Q: Which surface of the target does the binder cover?

A: The site is a patch of helices and adjoining loops on the bacterial mercuric resistance operon regulatory protein. Every structure and binding change here comes from a computer prediction, not a measurement.

Q: The target sequence is: MRTSELAGQAGVNTETLRYYERRGLLTQPPRTPGGYRDYPPSTVELLRFIKRAQELGFTLDEIEELLHLDNGGPDACDAARALAEHRRADLEARIRDLQRMHDSLADLVATCDLPRADRNCALLEAIDHRPEATR

The starting binder, a 117-residue nanobody, is: QVQLAESGGGLVQPGGSLRLSCSASGGVFRLYTMGWYRQAPGKQRELVASIGGGSYGETNYADSVKGRFTISRDNVEKRVYLEMNNLKPEDTAVYYCNADLSNREYWGQGTQVTVSS

Numbering runs sequentially along each chain, not by an antibody scheme. Is the nanobody a better binder with p.Tyr32Asp in CDR1 and p.Tyr106His in CDR3?

A: The starting design has no reliable placement on the target, so neither tyrosine has known partners. The mutant is predicted to be a poorer binder. It has no reliable placement either, so contacts cannot explain why.

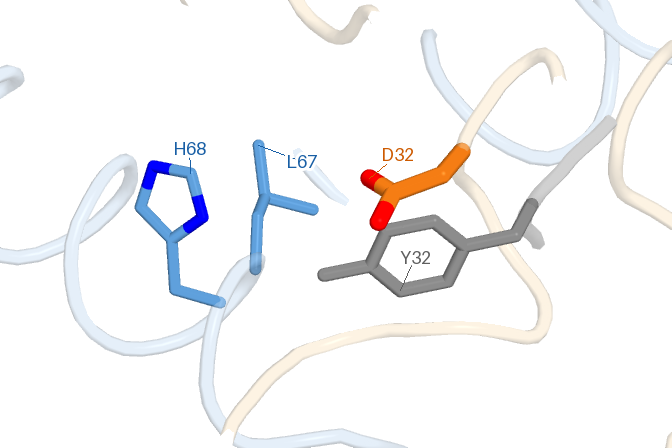
p.Tyr32Asp is shown near target Leu67 and His68, with the old side chain gray, the new one orange and target residues blue. Each close-up shows one of several predicted models, with close polar atoms joined by dashes; some don't hold up in repeat predictions, and the text doesn't count them.

Q: Do p.Gly53Met in CDR2 and p.Asp100Glu in CDR3 strengthen binding?

A: Neither original residue has assignable contacts. Predicted binding strengthens greatly, and this mutant becomes the working design. Met53 rests against target Ser42, Glu45 and Leu46, and its backbone hydrogen-bonds to Ser42. Glu100 touches and hydrogen-bonds to target Thr27. Added nonpolar surface and a longer acidic side chain may both help, but their effects cannot be separated.

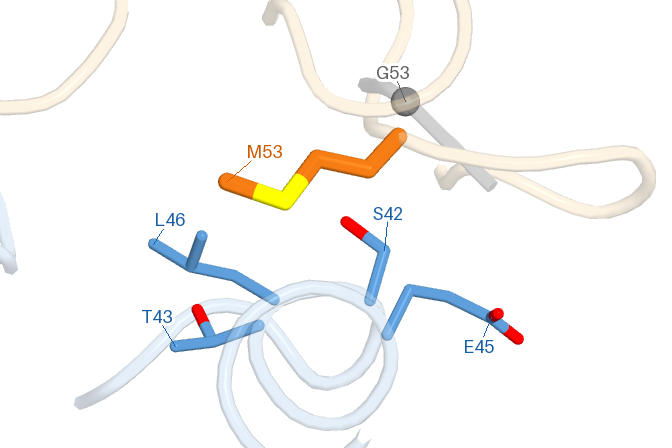
p.Gly53Met is shown with target Ser42, Thr43, Glu45 and Leu46.

Q: Do p.Tyr32Leu and p.Glu58Thr improve the fit at the interface?

A: Tyr32 hydrogen-bonds to the target's Leu67 backbone and to His68, which it also leans on. Glu58, in CDR2, touches target Pro40 and hydrogen-bonds to Ser42's backbone and side chain. Modelled binding worsens sharply, leaving no dependable pose. Leucine lacks the hydroxyl, and threonine may be too short to reach Ser42.

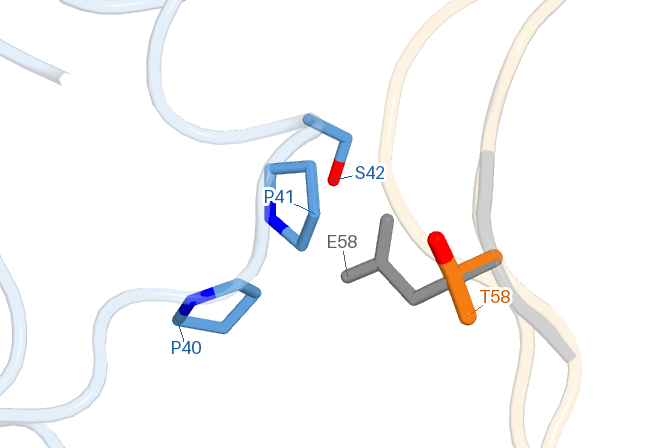
p.Glu58Thr is overlaid on the working design's pose beside target Pro40, Pro41 and Ser42.

Q: Do p.Glu100Asn and p.Arg104Asn push affinity up or down?

A: In CDR3, Glu100 bonds to target Thr27, while Arg104 forms a salt bridge with target Glu64 and touches His68. Predicted affinity goes far down, and the binder's position becomes uncertain. Shorter, neutral asparagines probably cannot maintain these contacts.

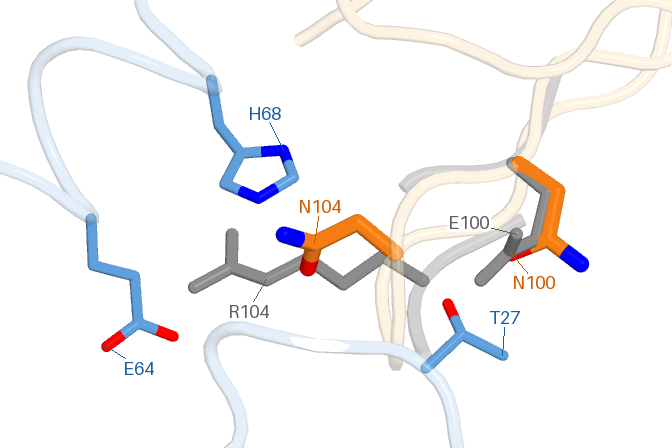
p.Arg104Asn and p.Glu100Asn are overlaid on the working design's pose near target Thr27, Glu64 and His68.

Q: Would p.Tyr32Ile with p.Glu58Leu strengthen, weaken or preserve binding?

A: Tyr32 bonds to target Leu67 and His68, and Glu58 to target Ser42. The pair weakens binding greatly, by this prediction, and no clear pose emerges. Neither new side chain can hydrogen-bond, again suggesting that at least one position needs its polar group.

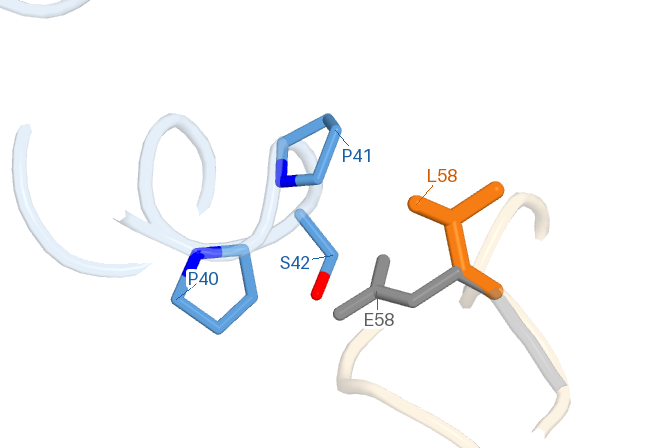
p.Glu58Leu is superimposed on the working design's pose by target Pro40, Pro41 and Ser42.

Q: Is the mutant with p.Gly27Trp and p.Ser102Asn a better binder?

A: Gly27, in CDR1, bonds backbone to backbone with target Leu69. Ser102, in CDR3, nestles against target Leu25 and bonds to its backbone, while its own backbone bonds to Thr27. The mutant is a poorer binder in the prediction. Trp27 keeps its bond and lies against target Leu69 and Asn71. Asn102 keeps Leu25 and bonds to target His68 but loses Thr27, against which binder Glu100 also stops resting. Bulkier residues may shift the loops, offsetting their added contacts.

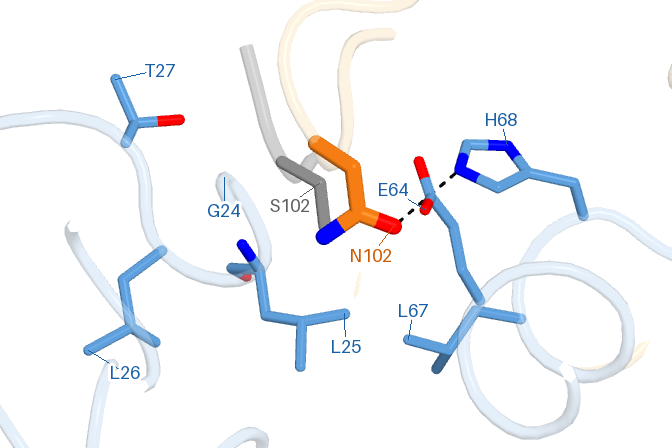
p.Ser102Asn appears with target residues including Leu25, Thr27 and His68.

Q: Do p.Leu31His and p.Leu101His strengthen binding?

A: Leu31, in CDR1, sits against target Glu45, Leu46 and Phe49, and Leu101, in CDR3, against target Leu46, Leu67 and His68. Computed binding gets much weaker, with no trustworthy pose. Polar histidines probably suit this largely hydrophobic patch poorly.

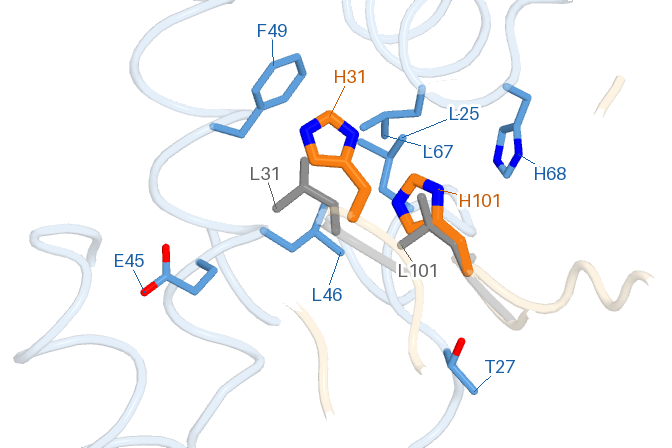
p.Leu31His and p.Leu101His are overlaid on the working design's pose around target Leu46, Phe49 and Leu67.

Q: Does p.Ser102Tyr alone improve complementarity?

A: Ser102 holds the target loop at Leu25 and Thr27. Predicted binding worsens severely, and the nanobody no longer docks convincingly. This mutation is solely responsible, probably because an aromatic ring cannot fit so close to the target backbone.

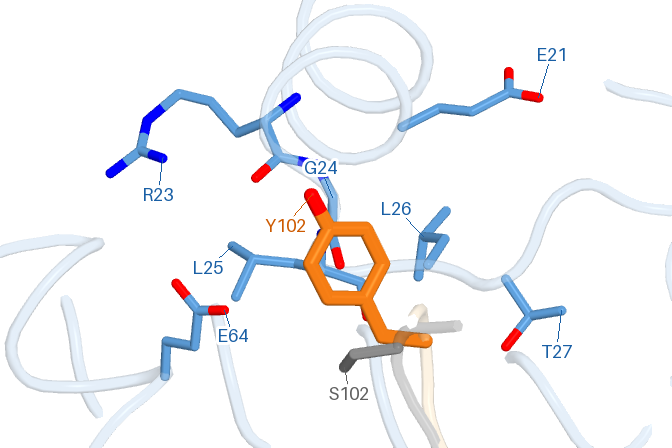
p.Ser102Tyr is laid onto the working design's pose near target Gly24, Leu25, Leu26 and Thr27.

Q: Which way do p.Glu58Phe and p.Asn103Tyr move affinity?

A: Glu58 meets target Pro40 and Ser42. Asn103, in CDR3, hydrogen-bonds to the backbones of target Leu26 and Gln28, and touches Thr27, bonding to it through its own backbone. Expected affinity goes far down, without a settled pose. The rings probably cannot reproduce these closely spaced hydrogen bonds, though either mutation could dominate.

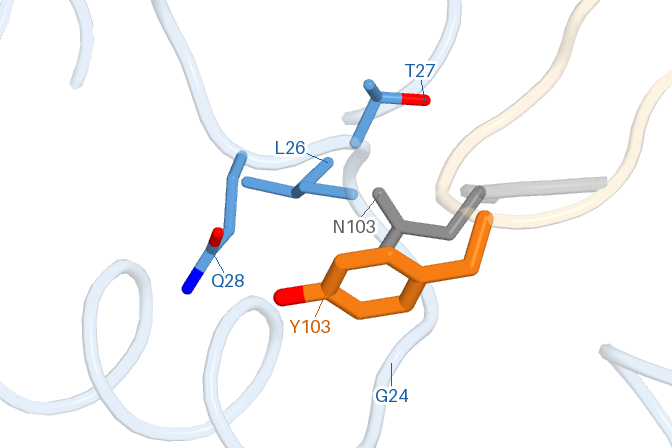
p.Asn103Tyr is overlaid on the working design's pose beside target Gly24, Leu26, Thr27 and Gln28.

Q: What is the estimate for p.Gly54His with p.Ser102Val: stronger, weaker or preserved?

A: Gly54, in CDR2, only grazes target Glu45, while Ser102 bonds to target Leu25 and Thr27. Binding is much weaker by this computed estimate, and the placement is unreliable. Valine removes a hydroxyl, and histidine may crowd or stiffen CDR2, so either could be responsible.

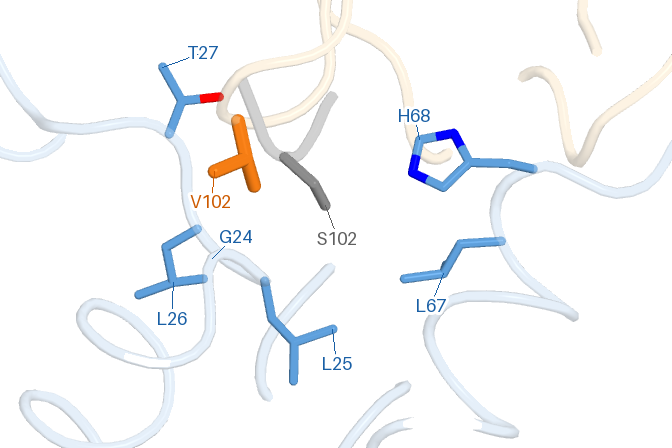
p.Ser102Val is superimposed on the working design's pose near target Leu25, Thr27 and His68.

Q: Does p.Gly26Leu make a better binder than the working design?

A: Gly26, in CDR1, just brushes target Leu69 and Asn71. The mutant is predicted to be the better binder and becomes the working design. Leucine also makes only glancing contact, but in the binder's framework, Val2 now touches target Asp70 and Ser25 bonds backbone to backbone with target Asn71. Meanwhile, binder Val28 loses its backbone bond to target Leu67, and target His68 loses its packing with binder Tyr32 and its bond to binder Tyr106. The benefit seems indirect, perhaps from reshaping a flexible loop.

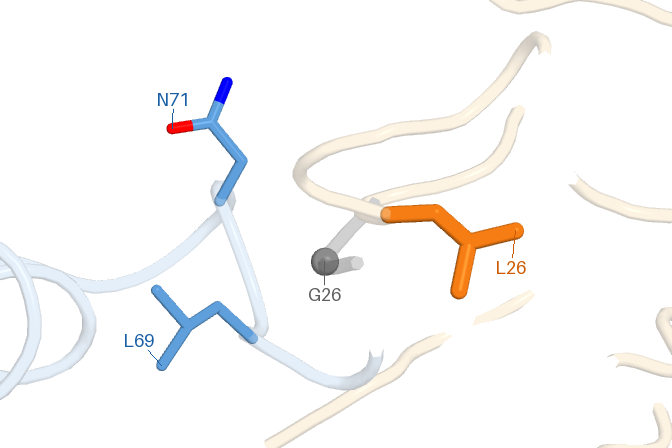
p.Gly26Leu is shown beside target Leu69 and Asn71.

Q: Is binding strengthened by p.Leu31Met with p.Met53Thr?

A: Leu31 contacts target Glu45, Leu46 and Phe49, and Met53 covers target Ser42, Glu45 and Leu46. Predicted binding gets far weaker, with no credible pose. Threonine may cover too little of this helix, and methionine may not match leucine's branched shape.

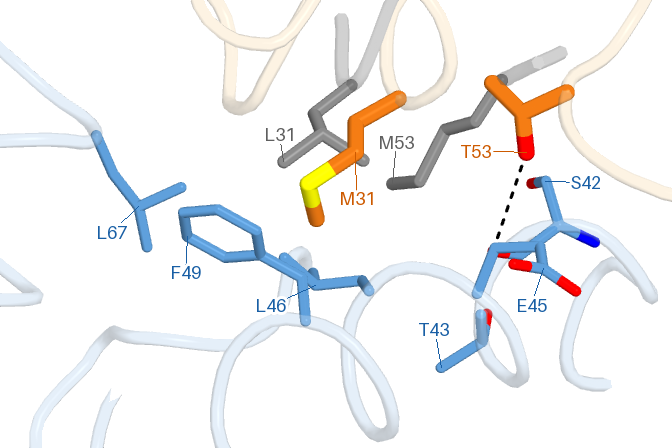
p.Leu31Met and p.Met53Thr appear with target residues including Ser42, Glu45, Leu46 and Phe49.

Q: Do p.Val28Ile and p.Leu101Val improve complementarity?

A: Val28, in CDR1, scarcely reaches target Phe49, Leu66 and Leu67, while Leu101 meets target Leu46, Leu67 and His68. Modelled binding improves, and both mutations join the working design. Ile28 rests on target Phe49, and Val101 retains only Leu46. Binder Leu31 trades target Leu46 for Leu67, and binder Tyr106 regains its bond to His68. Enlarging one side chain while trimming another may seat the hydrophobic cluster better, though neither mutation earns the credit alone.

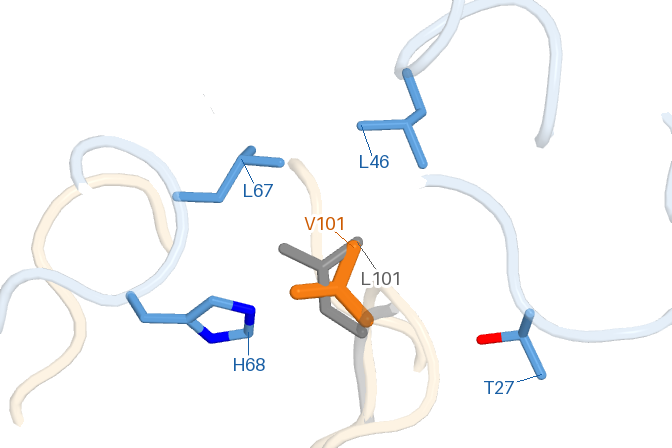
p.Leu101Val is shown with target Thr27, Leu46, Leu67 and His68.

Q: Does p.Ser102Thr push affinity up or down?

A: Ser102 touches target Leu25 and bonds to its backbone and to Thr27. Predicted affinity seems to move in neither direction, so the working design keeps serine. Thr102 still touches Leu25 but exchanges those bonds for one to target His68, and binder Leu31 regains target Leu46. A small hydroxyl-bearing residue apparently fits even when its partners change.

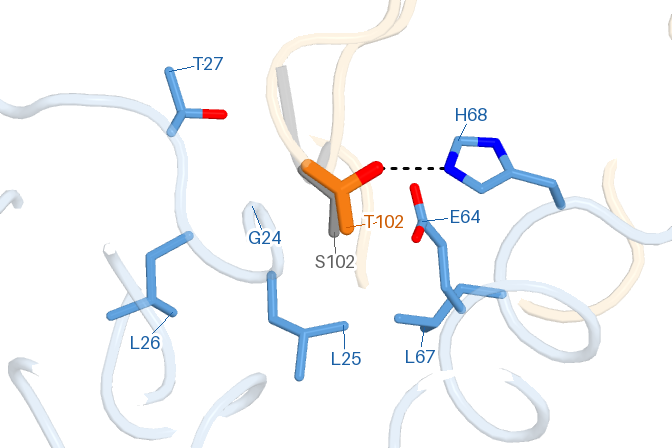
p.Ser102Thr appears with target residues including Leu25, Thr27 and His68.

Q: Would p.Leu31Arg strengthen, weaken or preserve binding?

A: Leu31 now lies against target Glu45, Phe49 and Leu67. The mutation weakens binding greatly, by this prediction, and leaves the pose unresolved. Although Glu45 offers an opposite charge, a long, charged side chain probably fits badly among the hydrophobic neighbours.

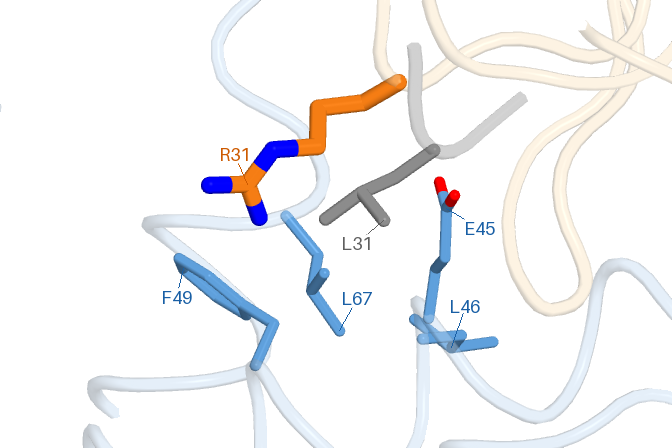
p.Leu31Arg is shown with target Glu45, Leu46, Phe49 and Leu67.

Q: Which design is best overall?

A: The one carrying p.Gly26Leu, p.Val28Ile, p.Gly53Met, p.Asp100Glu and p.Leu101Val. It is predicted to bind far better than the start, with a confidently modelled interface.

Its sequence is: QVQLAESGGGLVQPGGSLRLSCSASLGIFRLYTMGWYRQAPGKQRELVASIGMGSYGETNYADSVKGRFTISRDNVEKRVYLEMNNLKPEDTAVYYCNAEVSNREYWGQGTQVTVSS

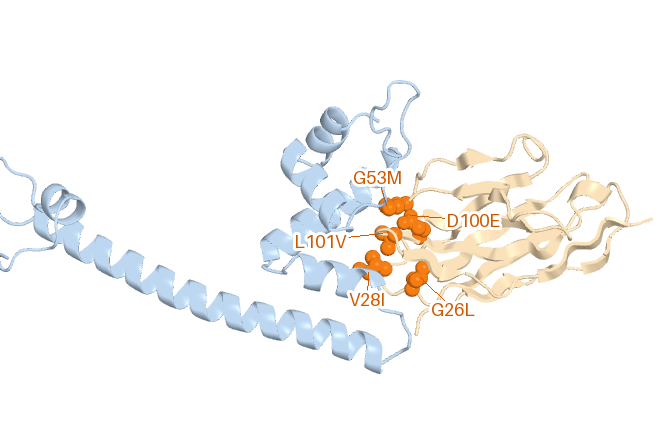
The whole final complex is shown with the target pale blue, the binder pale orange and side chains that differ from the start as orange spheres.

Q: What does this target want from a binder?

A: The predictions favor a hydrophobic centre bordered by hydrogen bonds. Binder Ile28, Leu31, Met53 and Val101 supply nonpolar side chains for the surface around target Leu46, Phe49 and Leu67.

Around it, they favor polar groups with suitable reach: binder Glu58 for target Ser42, Glu100 for target Thr27, and Tyr32 for target Leu67 and His68. Binder Asn103 and a small hydroxyl-bearing residue at 102 suit the target loop from Leu25 to Gln28. Leucine at binder position 26 appears to help the neighbouring chain settle against target Asp70 and Asn71.

They disfavor arginine at binder position 31 and tyrosine at 102, each harmful alone. With less certainty, because the mutations come in pairs, they also argue against histidines in the hydrophobic centre, shortening binder Met53, and giving up the polar contacts of binder Tyr32, Glu58, Glu100, Asn103 or Arg104.